Designing a minibinder against LolB

How can a small helical protein grip a surface of β-strands and loops where nonpolar patches lie among charged side chains? That is the problem posed by this site on LolB, an outer-membrane lipoprotein of Gammaproteobacteria. All structures and binding effects here come from computation, and none is a laboratory measurement.

Target: MSEWRLHQKLLSAFSCYQAHGAFAYFSNQKKIYARFNWKQISSDRCQLILTNPLGKTEINLDIQSGSAKLIDNHGKCYTEKDAEMIIQKLSGISIPLINLRQWMLGLPGDATNFDLDSNGYLHALNYNYNGQCWTVIYKSYYDDIDPALPSNLELYQCDIQIKLRIDKWNL

Starting binder, 76 residues: DLSDLSWSELFNKLFGFMSGNYKGLDFSEYSKEEKKNFKDHLKDFLYDEYFGLSEEDKEQYKRTIKEIDEFEKENQ

A model of the two together, with the target as the first chain:
């Protein structure tokens, strides 16, 4: 079994994990700098928490099969059947959530156009989703964790750039 | 239900402070912990070249950190 195939298999086995870090979002019109906590609670449930510069929760997004619930910093709850709709309204982009789960772990998901780095880890991918072309580039990995997990990755779609730094993985 | 809000209204309600405009802040309205968190946030993005802040944003972040430090010194 190749190193990539083994690495891919080990990464695919995670159904519960946590990642927290920071990101920068850039478009022609806006810049956002935020901290995040991503909790994969089970194979079909995850939670995303965004905090503001003062360290307070701004957004608590709970995603389950068939529903998504956003709780704002005043406790108001917004419910949708489609988490993609919530992310679209919040970010202005239509991001495929299932693919984002895979991409954060260093997996290409169902993308067929990708390459590997010299260590056999995912380096870059291109993916079409609803006529939108996504590019994901992995800048570095935590090599002292087994299996190795991404530390820095960048996402591109049209004029949008997202720089993601994952500070800690809890497995 | 998000159908009741425009994208701009929802974004401004949830993310306004995260857009990086820090002029005119009144630090007396922030707790000691909030001021510490704010400095840590600014330093985190300022000092990690990965994020690639513009020179204008770098200057704003440096100035804001200094203003918080000066406020705390005067109010010890």

Every mutation is in the binder. Each mutant is made from, and compared with, the template: the best design so far.

1. Loop residue L53 rests against the target's Y33. What does L53→Y do?

Prediction: The mutant scores far below the template. The tyrosine only grazes target Y33, and binder F15 loses contact with target L90. The larger, stiffer ring probably cannot fit where leucine does.

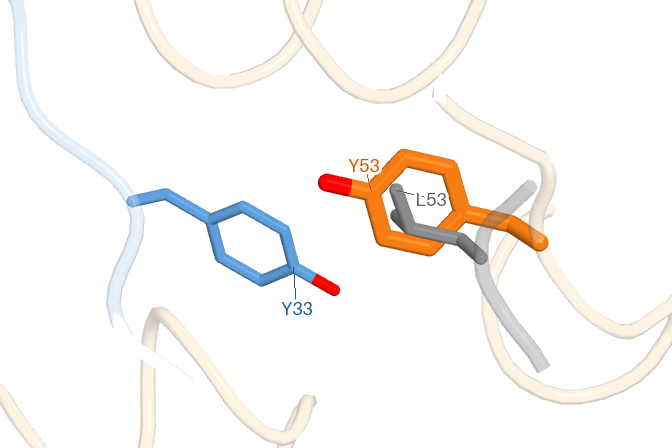
L53→Y beside target Y33, with the old side chain gray, the new one orange and target residues blue. The close-ups each come from a single predicted structure, whose polar contacts are dashed; the discussion ignores those that don't recur across predictions.

2. At the binder's N-terminus, L2 has no steady partner and S3 brushes target K89. How does L2→M/S3→W fare?

Prediction: It scores level with the template and is not kept. W3 lies against target Y78 and K89, while M2 skims Y78. This peripheral packing seems to add little.

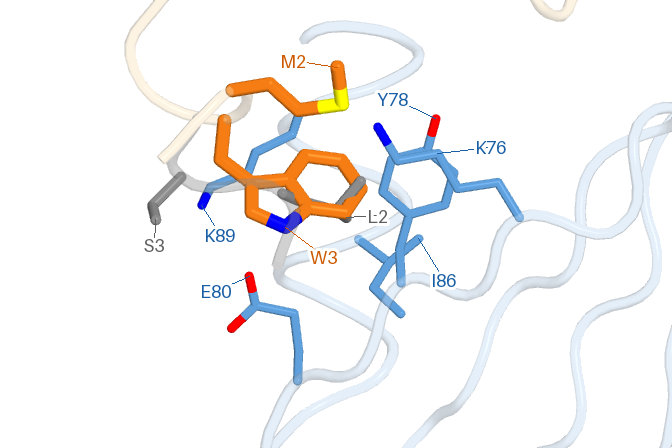
L2→M/S3→W near target Y78, I86 and K89.

3. D57, in helix 3, forms a salt bridge with target K31. What follows from D57→E?

Prediction: The mutation is computed to be neutral, so aspartate stays. Glutamate keeps the bridge and also packs against and hydrogen-bonds to target Y33. Either acid apparently serves the lysine.

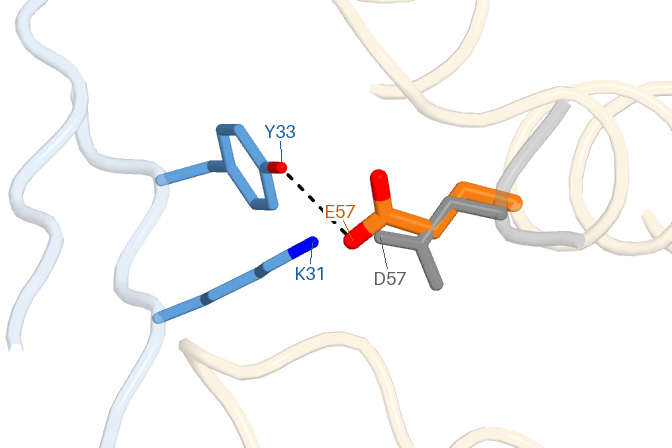
D57→E with target K31 and Y33.

4. S3 lightly touches target K89, and L14 in helix 1 packs against target I59. What about S3→G/L14→M?

Prediction: Binding is predicted to be essentially unchanged, and the template stands. G3 grazes target K76; M14 keeps target I59 and reaches D72. Exchanging one flexible nonpolar chain for another probably alters little.

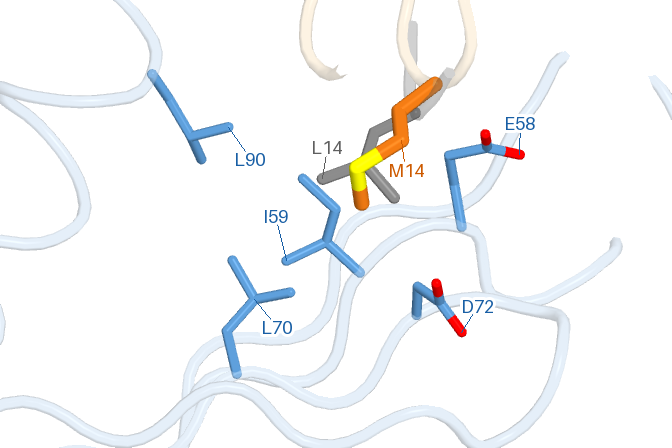
L14→M among target I59, L70, D72 and L90.

5. F38, in helix 2, covers target P53 and L54 and makes a backbone hydrogen bond with P53. How does F38→Y compare?

Prediction: The mutation is computed to be unfavorable. Y38 keeps these contacts, but neighboring binder N37 loses its packing on target L54 and G55 and its hydrogen bond to the L54 backbone. The added hydroxyl may disturb the fit around this target loop.

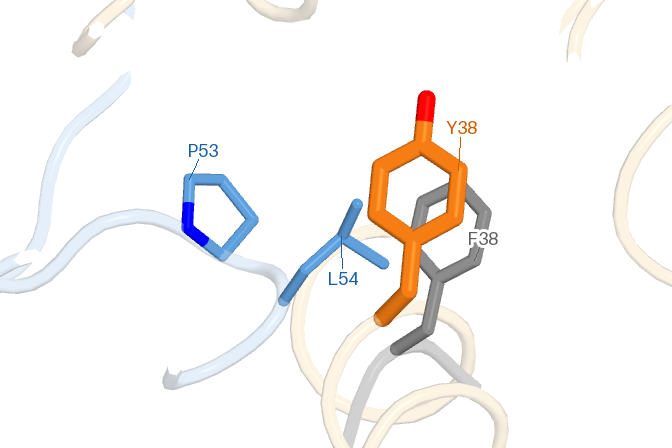
F38→Y against target P53 and L54.

6. S19, in helix 1, makes glancing contact with target K31. What is the effect of S19→A?

Prediction: The two designs score alike, and serine remains. Alanine touches the lysine just as lightly, suggesting that the hydroxyl contributes little.

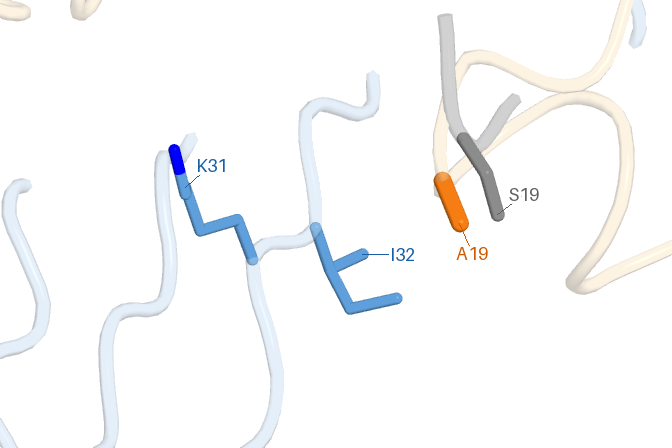
S19→A near target K31 and I32.

7. W7, in helix 1, lies against target K89 and L90. What happens with W7→Q?

Prediction: The mutant is predicted to bind more tightly and becomes the template. Q7 hydrogen-bonds to the backbone of target K89. Binder F11 gains target S91, and binder L14 trades target I59 for L90. Removing the bulky indole may let helix 1 settle better against the target.

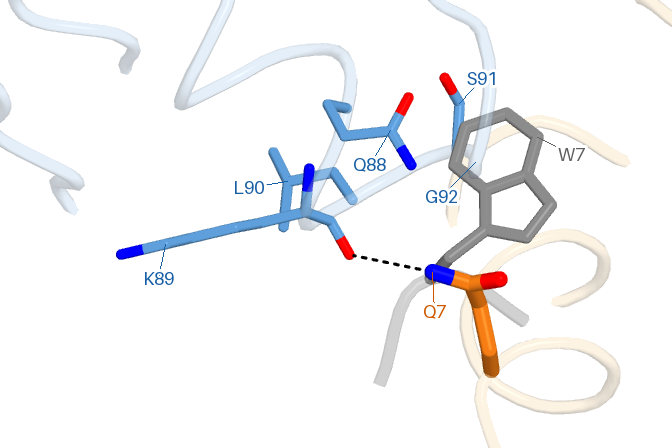
W7→Q beside target residues Q88 to G92.

8. Q7 bonds to the target's K89 backbone, while loop residue F51 packs against target A22, F23, A24 and R165. Where does Q7→D/F51→Q lead?

Prediction: The pair is computed to be strongly unfavorable, and no reliable binding pose emerges. Losing the ring that covers a largely nonpolar patch is a plausible cause, as is placing an acid near backbone carbonyls. Neither mutation is tested alone.

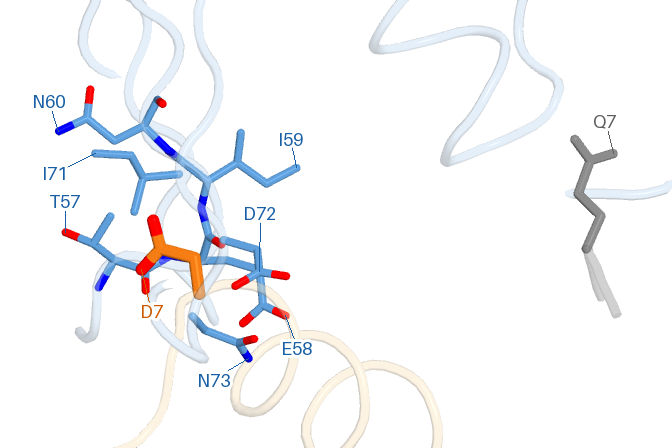
Q7→D, with the mutant laid onto the template's pose, near target I59, N60 and D72.

9. L2 now skims target D72, K76 and Y78. Does L2→I make a difference?

Prediction: No appreciable change is computed, and leucine stays. I2 finds no lasting partner, consistent with a loosely held terminus.

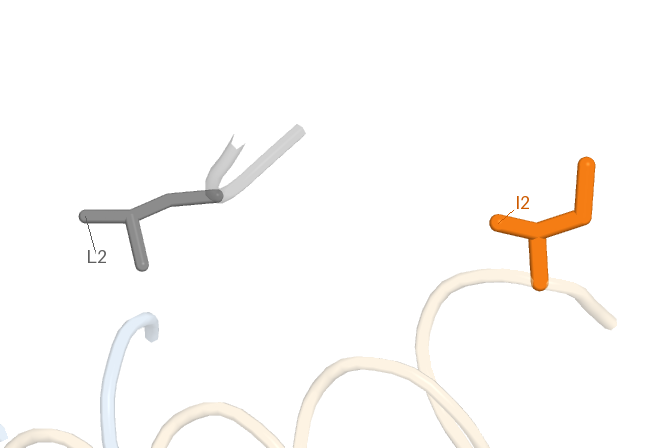
L2→I, with the old binder laid onto the new pose and no target residue close enough to draw.

10. H41, in helix 2, packs against target P53, and Y61, in helix 3, grazes target Y33. How does H41→F/Y61→W fare?

Prediction: It scores above the template and replaces it. F41 spans target Y33, A34, R35 and P53, and W61 packs against Y33. A less polar ring at 41 and a broader one at 61 probably cover this strand better, though their separate contributions are unknown.

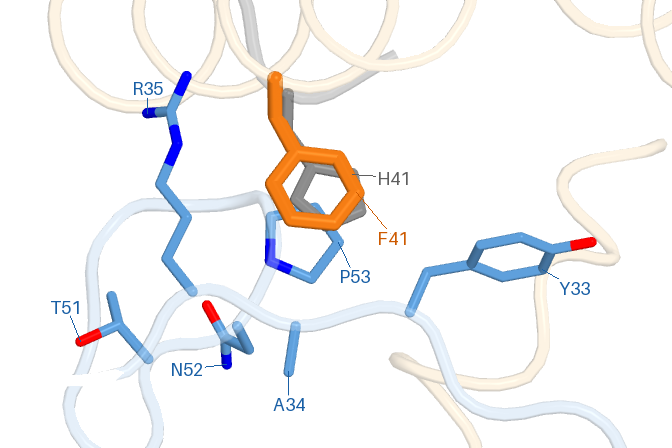
H41→F among target Y33, A34, R35 and P53.

11. In this template, L2 rests on target K76 and Y78, and Q7 hydrogen-bonds to the backbone of target K89 and G92. What does L2→D/Q7→T do?

Prediction: The pair is computed to be neutral and is not adopted. Neither new residue holds a steady contact. Glutamine's hydrogen bonds thus look dispensable, and its earlier benefit may owe more to the removal of tryptophan.

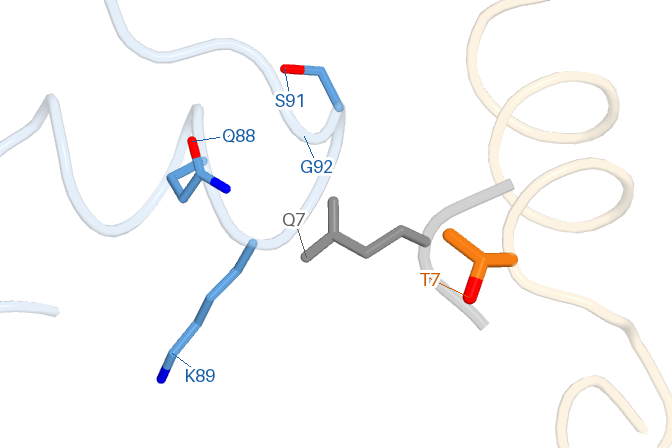
Q7→T near target K89, S91 and G92.

12. In helix 1, F11 contacts target K30, I32 and S91, and F17 contacts target N52, P53 and L54. What follows from F11→G/F17→L?

Prediction: The mutant scores about the same, and both phenylalanines stay. G11 only brushes target L90, while L17 retains P53 and L54. Binder M18 and F41 pick up target A34 and N52, respectively, but the contacts do not fully explain why losing two rings costs so little.

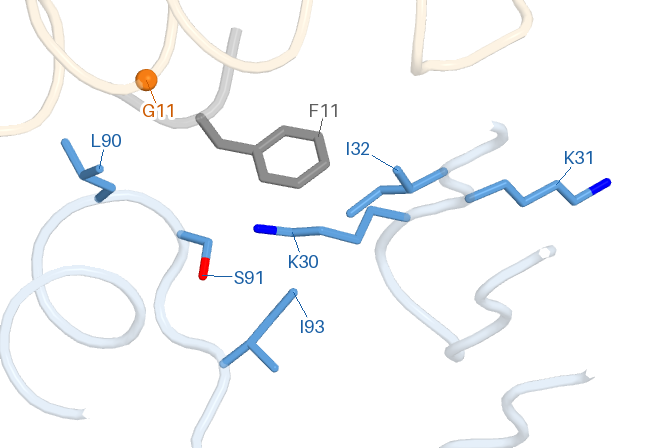
F11→G near target K30, I32, L90 and S91.

13. K13, in helix 1, just reaches target H74. What about K13→Y?

Prediction: Predicted binding holds steady, so the template is unchanged. The tyrosine packs against the histidine, but this contact may be too exposed to matter.

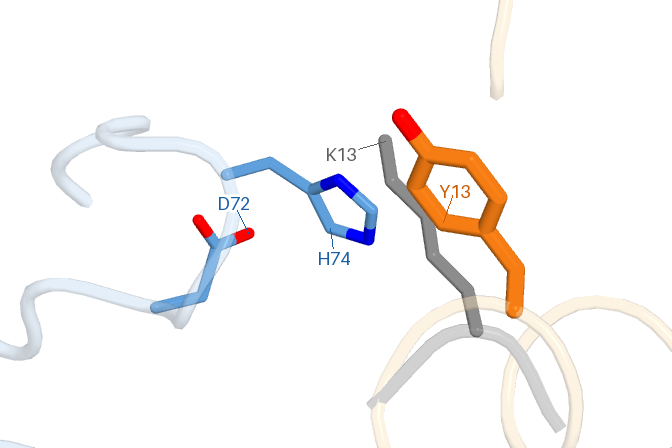
K13→Y beside target D72 and H74.

14. L14 now sits against target D72 and L90. How does L14→I compare?

Prediction: It scores on a par with the template, which keeps leucine. Isoleucine adds target I59 to those contacts, yet rearranging the same nonpolar volume appears to gain nothing.

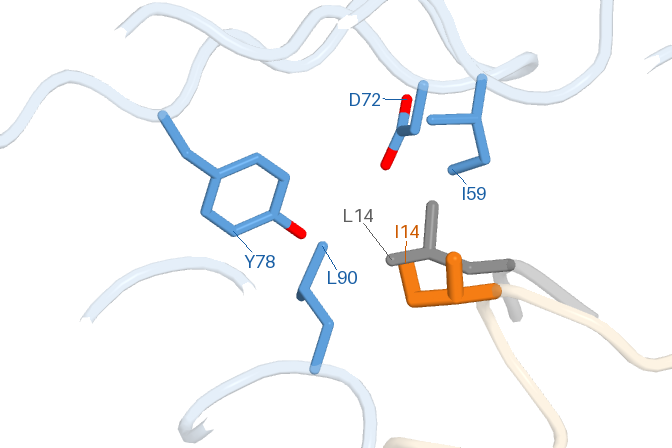
L14→I among target I59, D72, Y78 and L90.

15. With L14 still against target D72 and L90, what does L14→Y do?

Prediction: The mutation is computed to be favorable and is carried forward. Y14 contacts target I59, L70, D72 and L90, and binder L2 and Q7 also engage L90. The ring probably fills this mostly nonpolar patch more fully than leucine, isoleucine or methionine, none of which packs against L70.

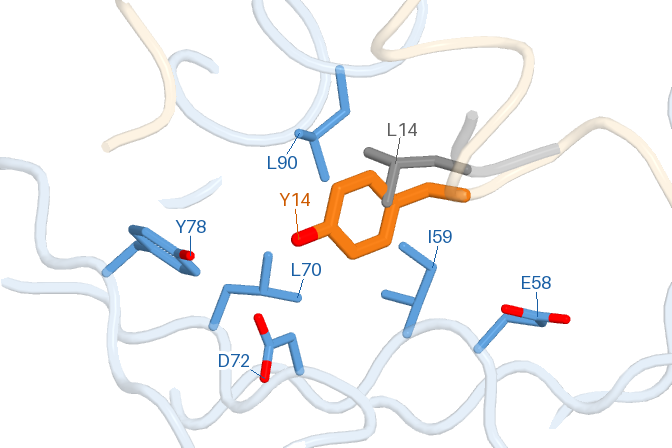
L14→Y among target I59, L70, D72 and L90.

The best design overall carries W7→Q/L14→Y/H41→F/Y61→W. It scores far above the starting binder, and its interface is predicted with confidence.

Final binder: DLSDLSQSELFNKYFGFMSGNYKGLDFSEYSKEEKKNFKDFLKDFLYDEYFGLSEEDKEQWKRTIKEIDEFEKENQ

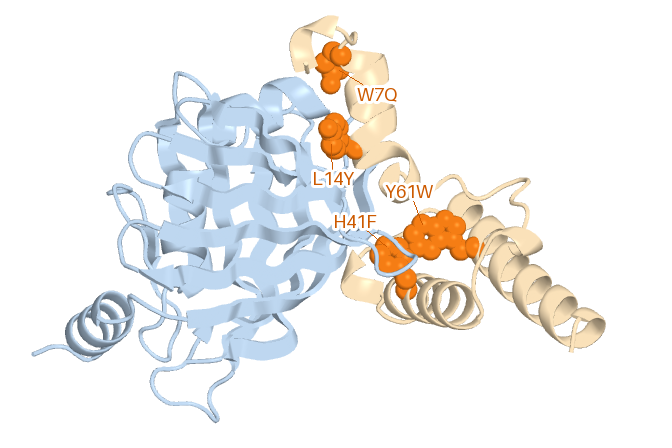
The whole final complex, with the target pale blue, the binder pale orange and side chains that differ from the start as orange spheres.

What does LolB want from a binder? The predictions favor nonpolar and aromatic coverage of several patches. Binder Y14 and F15 cover target I59 and L90, with tyrosine the best residue tried at 14 and a modest polar side chain favored over tryptophan at 7. Binder F38 holds the target's P53–L54 loop, helped by a hydrogen bond from binder N37. Binder F41 and W61, favored as a pair, join binder L53 around target Y33. Binder Y50 and F51 lie on the strands near target A22–A24 and K163–R165.

Acids supply the modelled salt bridges: binder E34 to target K56, binder D44 and D48 to target R165, and binder D57 to target K31. Only the last is varied, and either acid suits it.

The predictions argue against tyrosine at binder positions 38 and 53, and against combining aspartate at 7 with glutamine at 51. The changes tried at 2, 3, 13 and 19 bring no gain, so an added contact at the rim is not enough to raise predicted affinity.